# Fitting a minibinder to a Pseudomonas four-helix bundle

How can a small protein cover a hydrophobic strip while accommodating the charges around it? This site poses that problem, with leucine, methionine and alanine side chains lying among arginine, lysine and acidic residues. The target is an MCP four helix bundle domain-containing protein from Pseudomonas, and the binder is a helical miniprotein of 65 residues.

Target sequence: MQNNWMQRVRILALANASLDRFRLGEMAHILSASDADMQTYEDKSAGRLKSVKEQLAQYAALLRTPEEKSRLDVFNQSLEGYAKNHTEMLKRSRSGDKAGARDFLNSIRESYEQMTKNFDQLIDLANKGAELAGQTSVAAYQ

Starting binder: DDDEEALEMAERLKELLVRLSRSGGGDDDDEEDDREDIEFILERLAKLASAEYSKRIIERMLRFL

Backbone model:
Amino acid sequence: MQNNWMQRVRILALANASLDRFRLGEMAHILSASDADMQTYEDKSAGRLKSVKEQLAQYAALLRTPEEKSRLDVFNQSLEGYAKNHTEMLKRSRSGDKAGARDFLNSIRESYEQMTKNFDQLIDLANKGAELAGQTSVAAYQ
Amino acid sequence: DDDEEALEMAERLKELLVRLSRSGGGDDDDEEDDREDIEFILERLAKLASAEYSKRIIERMLRFL
């Protein structure tokens, strides 16, 4: 009987964690002094961004409510903008302008936090859908 | 100043740690990767901080990893 609601919750939680790790890697890059450390965190961040995108693609392939579809579209636009901002942060950090990179990272904090809030809202919608699906299944057998 | 920046970044790191712990953290390999990144950040922040008070705050966070 389990539809894909619990799978949606799991996928969204994994994507949210990948996004948090992406932000963590940005902090590490700014604090890196060597080319080797900067390269390490560029590679880790690229992998984490790829994970967010892959996990959201898995989520998009599942049955979704119109509200979930709408929120996912908004999130994907936000992520695209954040990826461009990530490129600007890397440019400043690699140039040695670490203070400018930190200021820039702080200036985009609200957009990052809005994306994490969107994950929380999507997870809430998926949990409500799982609850309703359970109630519907019980009602069908009465 | 560098101390203010180091403490601000340490606070942002704490917020990320809370979020990661709520998400279930993944498996043991994910947790080890997270600890490596967090330790790297905290060690670099402690070097950025110039005041002994700021260094001790950041180093205390490192001990609780």
């Amino acid at each position: 009987m389990q539809n894909n609601w619990m799978q949606r919750v799991r996928i969204l939680a994994l994507a949210n964690a990948s996004l948090d790790r992406f932000r963590l890697g940005e902090m590490a890059h700014i604090l890196s002094a060597s080319d080797a450390d900067m390269q390490t965190y560029e590679d880790k961040s690229a992998g984490r961004l790829k994970s967010v995108k892959e996990q959201l693609a898995q989520y998009a392939a599942l049955l979704r409510t119109p509200e979930e579809k709408s929120r996912l579209d908004v999130f994907n636009q936000s992520l695209e903008g954040y990826a461009k901002n990530h490129t600007e942060m890397l440019k400043r950090s690699r140039s040695g302008d670490k203070a400018g990179a930190r200021d820039f990272l702080n200036s985009i904090r609200e957009s990052y936090e809005q994306m994490t809030k969107n994950f929380d809202q999507l997870i809430d919608l998926a949990n409500k859908g799982a609850e309703l699906a359970g109630q519907t299944s019980v009602a069908a057998y009465q | 100043d560098d101390d203010e920046e180091a403490l601000e970044m340490a606070e942002r790191l704490k917020e990320l740690l809370v979020r990661l712990s709520r998400s279930g953290g993944g498996d043991d390999d994910d947790e080890e990767d997270d600890r490596e990144d967090i330790e790297f950040i905290l060690e670099r922040l402690a070097k950025l901080a110039s005041a002994e008070y700021s260094k001790r705050i950041i180093e205390r966070m490192l001990r609780f990893l």

All structures and binding effects described here are computed; none is measured. Each mutant is built on, and compared with, the parent sequence, meaning the best design so far. Substitutions always refer to the binder.

## 1. F40Q

Binder Phe40, on helix 2, rests against target Ala28, Ser32, Asp37 and Tyr41. Would swapping the parent sequence for F40Q improve predicted binding?

Result: No, it is a large setback. The mutant has no reliable pose, perhaps because a flexible, polar amide cannot cover this patch as a phenyl ring does.

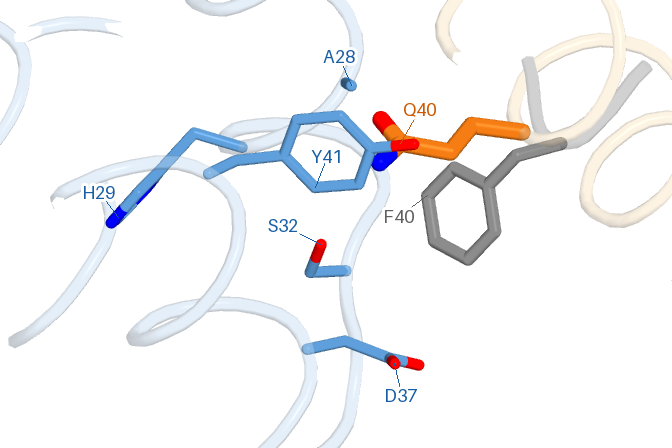
F40Q overlaid on the parent pose near target Ala28, Ser32, Asp37 and Tyr41, with the old side chain gray, the new one orange and target residues blue. Dashes in these pictures mark polar contacts in a single prediction; some don't hold up in repeat predictions, and the text doesn't count them.

## 2. R44W

Binder Arg44, on helix 2, lies against target Leu31 and hydrogen-bonds to its backbone. Where does R44W land relative to the parent sequence?

Result: Far below it in predicted binding, with no dependable placement. The rigid indole may be unable to reproduce arginine's reach to the backbone.

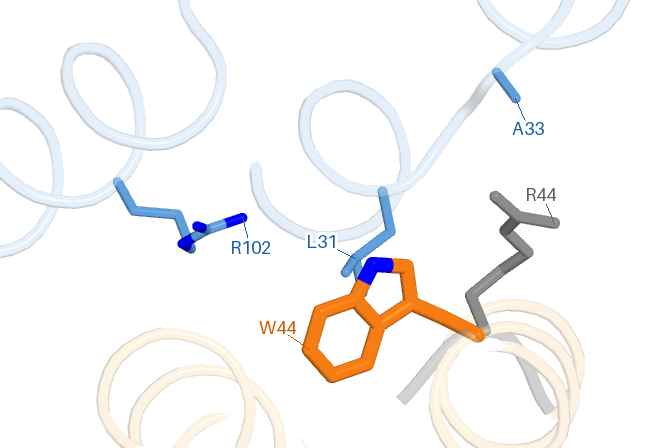
R44W overlaid on the parent pose, with target Leu31, Ala33 and Arg102.

## 3. F40V

Valine replaces the binder ring that contacts target Ala28, Ser32, Asp37 and Tyr41. Would F40V hurt binding?

Result: Yes, it is predicted to hurt badly, and no clear pose emerges. Hydrophobicity alone seems insufficient here, as valine is probably too short to span the patch.

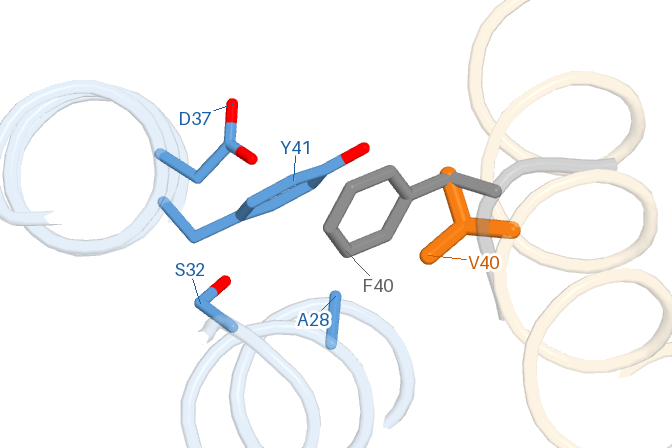
F40V overlaid on the parent pose, with target Ala28, Ser32, Asp37 and Tyr41.

## 4. D37E

The binder's own Asp37, on helix 2, touches target Leu24, packs against and hydrogen-bonds to Tyr41, and forms salt bridges with Lys44 and Arg48. Does D37E outperform the parent sequence?

Result: No, it is predicted to underperform by a wide margin, and its placement is uncertain. Since the charge is unchanged, the extra methylene probably puts the carboxylate out of register with its partners.

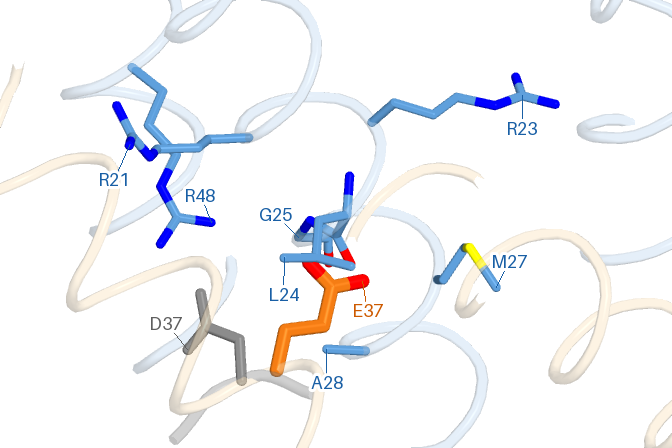
D37E overlaid on the parent pose, with target Arg21, Leu24 and Arg48.

## 5. D30S/D37I/F40H

On binder helix 2, Asp30 contacts target Arg21, Asp37 pairs with target Lys44 and Arg48, and Phe40 covers the patch around target Ala28. Does D30S/D37I/F40H bind less or more avidly than the parent sequence?

Result: Far less avidly, by prediction, and without a trustworthy pose. Losing the salt bridges or the phenyl ring could explain this, but the effects cannot be separated.

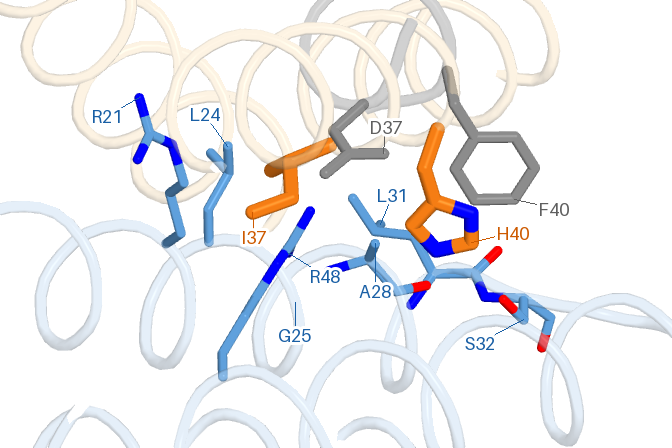
D37I and F40H overlaid on the parent pose, with target Leu24, Ala28, Ser32 and Arg48.

## 6. R12Y/L20D/I41L

On binder helix 1, Arg12 touches target Met27 near the like-charged Arg109, while Leu20 meets target Ala17, Asp20 and Arg21. On helix 2, Ile41 contacts target Leu24, Ala28 and Leu31. Would adopting R12Y/L20D/I41L improve binding?

Result: No, a large setback is predicted, with no settled pose. Placing a carboxylate beside target Asp20 is one plausible cause, though it is not tested alone.

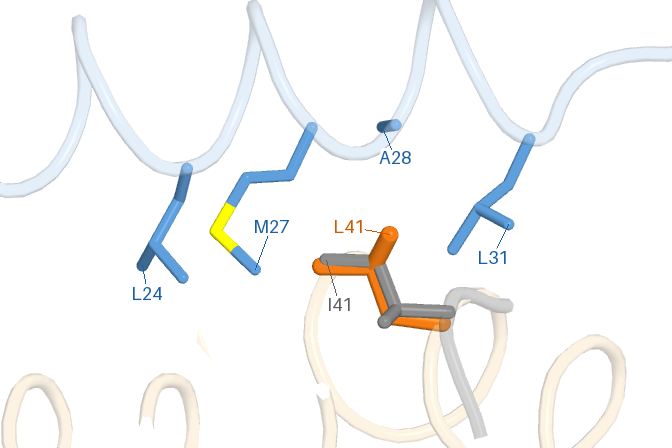
I41L with target Leu24, Met27, Ala28 and Leu31.

## 7. R12E/F40M/R44V

Binder Arg12 sits by target Met27 and Arg109, Phe40 spans the patch from target Ala28 to Tyr41, and Arg44 bonds to the backbone of target Leu31. Where does R12E/F40M/R44V land relative to the parent sequence?

Result: Far below it in predicted binding. Glu12 gains salt bridges to target Arg23 and Arg109, but Met40 keeps only target Tyr41, and Val44 touches target Leu31 without the hydrogen bond. The losses on helix 2 may outweigh the improved charge pairing.

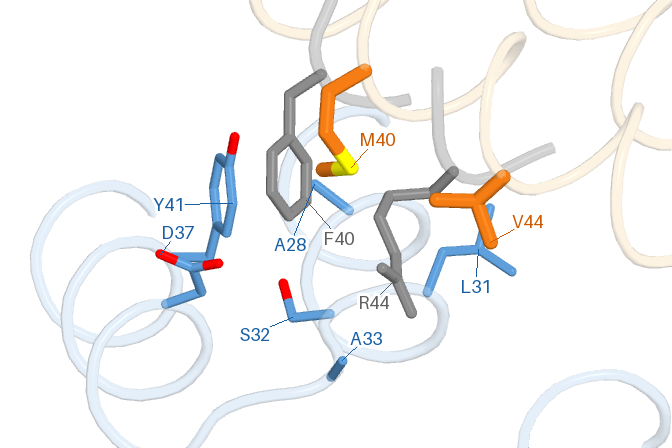
F40M and R44V with target Ala28, Leu31, Ser32 and Tyr41.

## 8. D37Q

A neutral amide replaces the binder carboxylate that engages target Tyr41, Lys44 and Arg48. Would D37Q hurt binding?

Result: Yes, it is expected to hurt severely, and the pose is unresolved. Together with D37E, this suggests that aspartate's short reach matters, probably along with its charge.

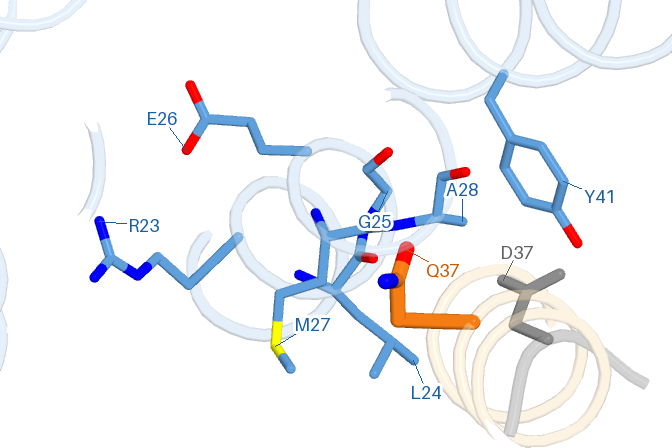
D37Q overlaid on the parent pose, with target Leu24, Ala28 and Tyr41.

## 9. L16I

Binder Leu16, on helix 1, nestles against target Asp20, Arg23, Leu24 and Tyr112. Does L16I outperform the parent sequence?

Result: Yes, it is predicted to bind better, and L16I is carried forward. Ile16 keeps those contacts except Tyr112. Branching nearer the backbone may fit this surface better, but the contacts alone do not explain the gain.

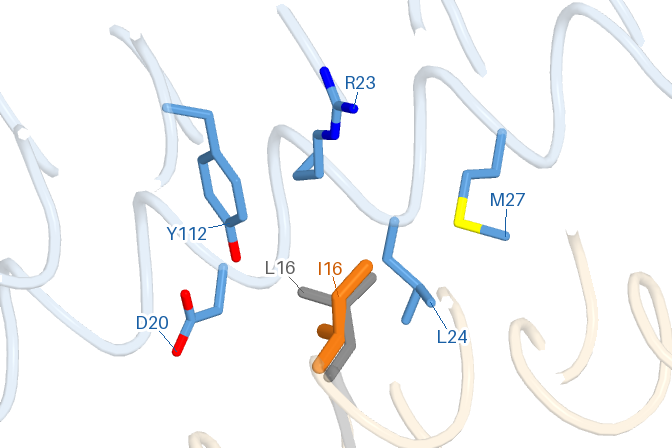
L16I with target Asp20, Arg23, Leu24 and Tyr112.

## 10. E8R/S23L/G25A

On binder helix 1, Glu8 grazes target Asn106, and Ser23 grazes target Ala13 and Ala17. The backbone of binder Gly25, in a loop, hydrogen-bonds to target Arg21. Does E8R/S23L/G25A bind less or more avidly than the parent sequence?

Result: About equally avidly, by prediction, so the parent stays. Arg8 finds no lasting partner. Leu23 meets target Ala13, Asn16 and Ala17, while Ala25 keeps the hydrogen bond and adds target Ala13 and Leu14. The extra packing brings no evident net benefit.

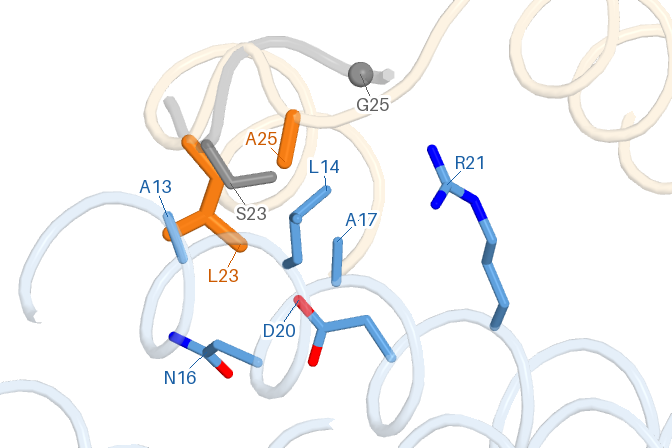
S23L and G25A with target Ala13, Leu14, Asn16, Ala17 and Arg21.

## 11. E5S/A10L/G25A

On binder helix 1, Glu5 forms a salt bridge with target Arg102, and Ala10 makes no stable contact. Binder Gly25 bonds to target Arg21. Would switching to E5S/A10L/G25A improve binding?

Result: No, it is a predicted lateral change and is not kept. Ser5 loses the salt bridge, but binder Asp2 picks up target Arg102, possibly compensating. Leu10 stays off the interface, and Ala25 again reaches target Ala13 and Leu14.

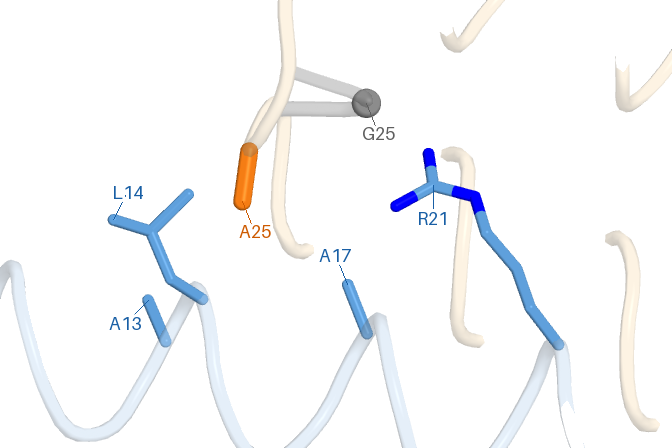
G25A with target Ala13, Leu14, Ala17 and Arg21.

## 12. S23W/D30Y/E36M

Binder Ser23 brushes target Ala13 and Ala17. On helix 2, Asp30 leans on target Arg21, and Glu36 skims target Tyr41 and Lys44. Where does S23W/D30Y/E36M land relative to the parent sequence?

Result: Far below it in computed binding. Trp23 reaches target Ala13, Asn16 and Ile123, but Tyr30 and Met36 make no persistent contact. The pose shifts, and binder Gly25 loses its bond to target Arg21. Added bulk may displace the binder, though no single substitution can be blamed.

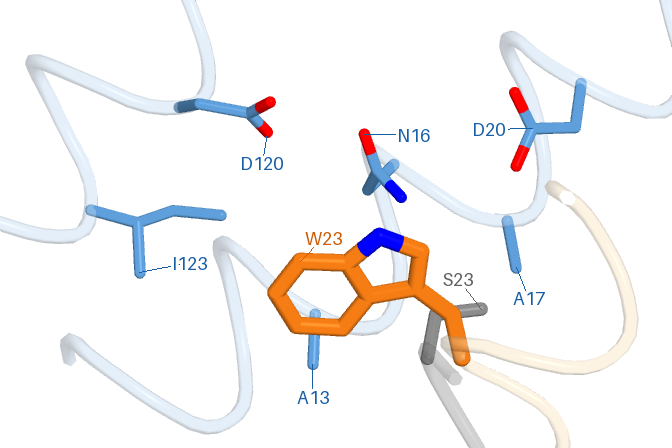
S23W with target Ala13, Asn16, Ala17 and Ile123.

## 13. I41Y

Binder Ile41 sits on the hydrophobic strip of target Leu24, Ala28 and Leu31. Would I41Y hurt binding?

Result: Yes, a large loss is predicted, with no credible pose. The space probably cannot accommodate a bulky ring with a polar hydroxyl.

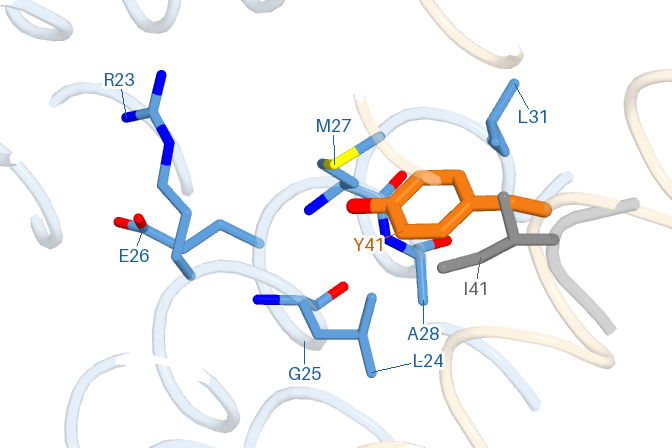
I41Y overlaid on the parent pose, with target Leu24, Met27, Ala28 and Leu31.

## 14. M9I/R12S/E59R

On binder helix 1, Met9 contacts target Met27, Leu31 and Arg102, while Arg12 lies against target Met27 and Arg109. Glu59, on helix 3, has no regular target partner. Does M9I/R12S/E59R outperform the parent sequence?

Result: Yes, predicted binding improves, and all three substitutions join L16I in the parent sequence. Ile9 retains target Met27 and Arg102, Ser12 touches target Arg109, and Arg59 remains off the interface. Binder Asp2 also gains a salt bridge to target Arg102. Relief of arginine–arginine repulsion is a plausible contributor, but no mutant isolates it.

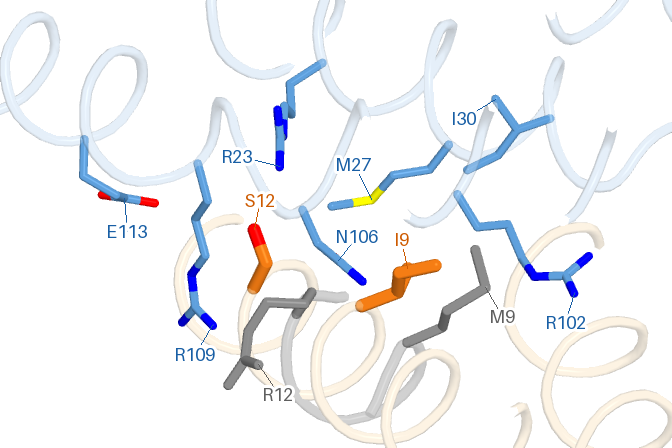
M9I and R12S with target Met27, Arg102, Asn106 and Arg109.

## 15. G25A

In this parent sequence, binder loop residue Gly25 has no consistent target contact. Does G25A alone bind less or more avidly?

Result: About equally avidly, as modelled, so glycine stays. Ala25 touches target Leu14 and makes a backbone hydrogen bond to target Arg21, but these contacts apparently add little.

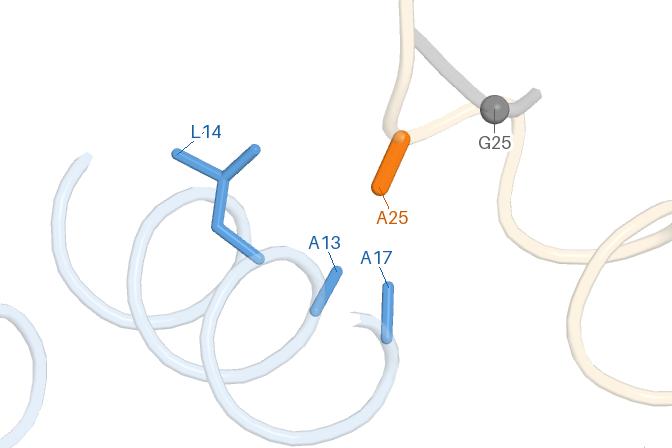
G25A with target Ala13, Leu14 and Ala17.

## 16. I16M/G26E/F40Y

Binder Ile16 contacts target Asp20, Arg23 and Leu24, loop residue Gly26 grazes target Arg21, and Phe40 covers the patch around target Ala28. Would adopting I16M/G26E/F40Y improve binding?

Result: No, it is a predicted setback. Met16 adds target Met27 and Tyr112, and Glu26 pairs with target Arg10. Tyr40 keeps the ring's packing and hydrogen-bonds to target Asp37 and the Ala33 backbone. However, binder Glu8, Ile9 and Ser12 lose their packing against target Asn106, Arg102 and Arg109, respectively. That loosening, or the cost of burying polar groups, may outweigh the additions.

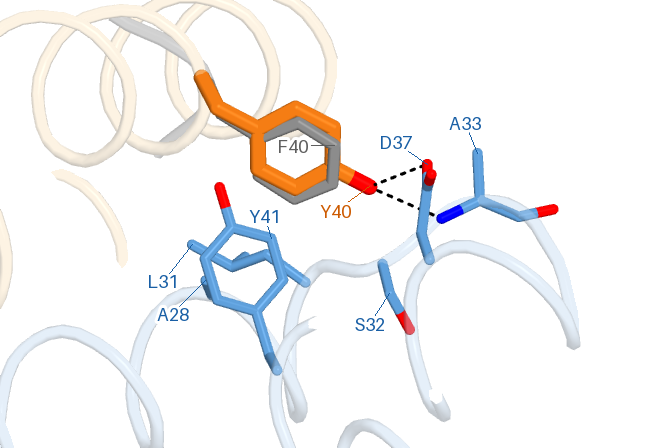
F40Y with target Ala28, Ser32, Ala33, Asp37 and Tyr41.

## 17. E5S/S23L/E36K

Binder Glu5 pairs with target Arg102 near the like-charged Asp103, Ser23 has no stable partner, and Glu36 just reaches target Tyr41. Where does E5S/S23L/E36K land relative to the parent sequence?

Result: On par in predicted binding, so the parent stays. Ser5 gives up both an attraction and a repulsion, which may cancel. Leu23 again meets target Ala13, Asn16 and Ala17, while Lys36 makes no lasting contact.

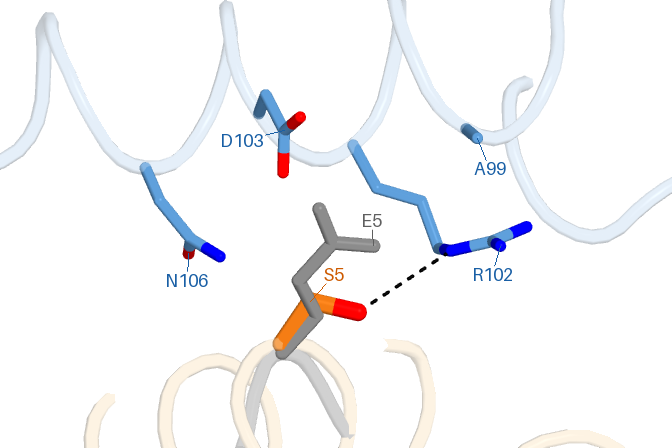
E5S with target Ala99, Arg102, Asp103 and Asn106.

## What this target wants from a binder

The best design overall is M9I/R12S/L16I/E59R. It is predicted to bind far better than the starting design, and its interface is modelled with confidence.

Final binder: DDDEEALEIAESLKEILVRLSRSGGGDDDDEEDDREDIEFILERLAKLASAEYSKRIIRRMLRFL

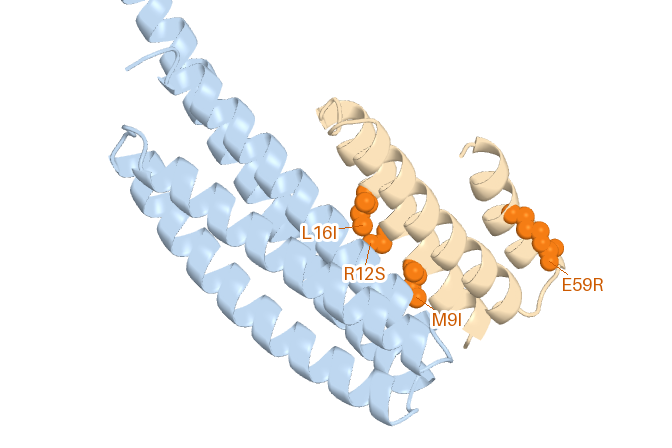
The final complex, with the target pale blue, the binder pale orange and side chains that differ from the start as orange spheres.

On binder helix 2, the predictions favor a short acid at position 37, facing target Tyr41, Lys44 and Arg48, and a phenyl ring at 40. They also favor compact, aliphatic Ile41 on the hydrophobic strip, and arginine over tryptophan at 44, beside target Leu31. Every single substitution tried at these positions causes a large predicted loss.

On helix 1, they favor isoleucine over leucine at 16. Ile9 against target Met27 and a small, neutral Ser12 beside target Arg109 are favored as part of a set with Arg59. In the final model, binder Asp2, Glu5, Glu8 and Glu15 pair with target Arg102 or Arg109, and binder Arg19 pairs with target Asp20 and Glu113, although Glu5 appears replaceable.

Extra packing from binder positions 23 and 25 brings no evident gain. Above all, the predictions argue against lengthening binder Asp37, removing the ring at 40, or placing bulky aromatics at 41 or 44.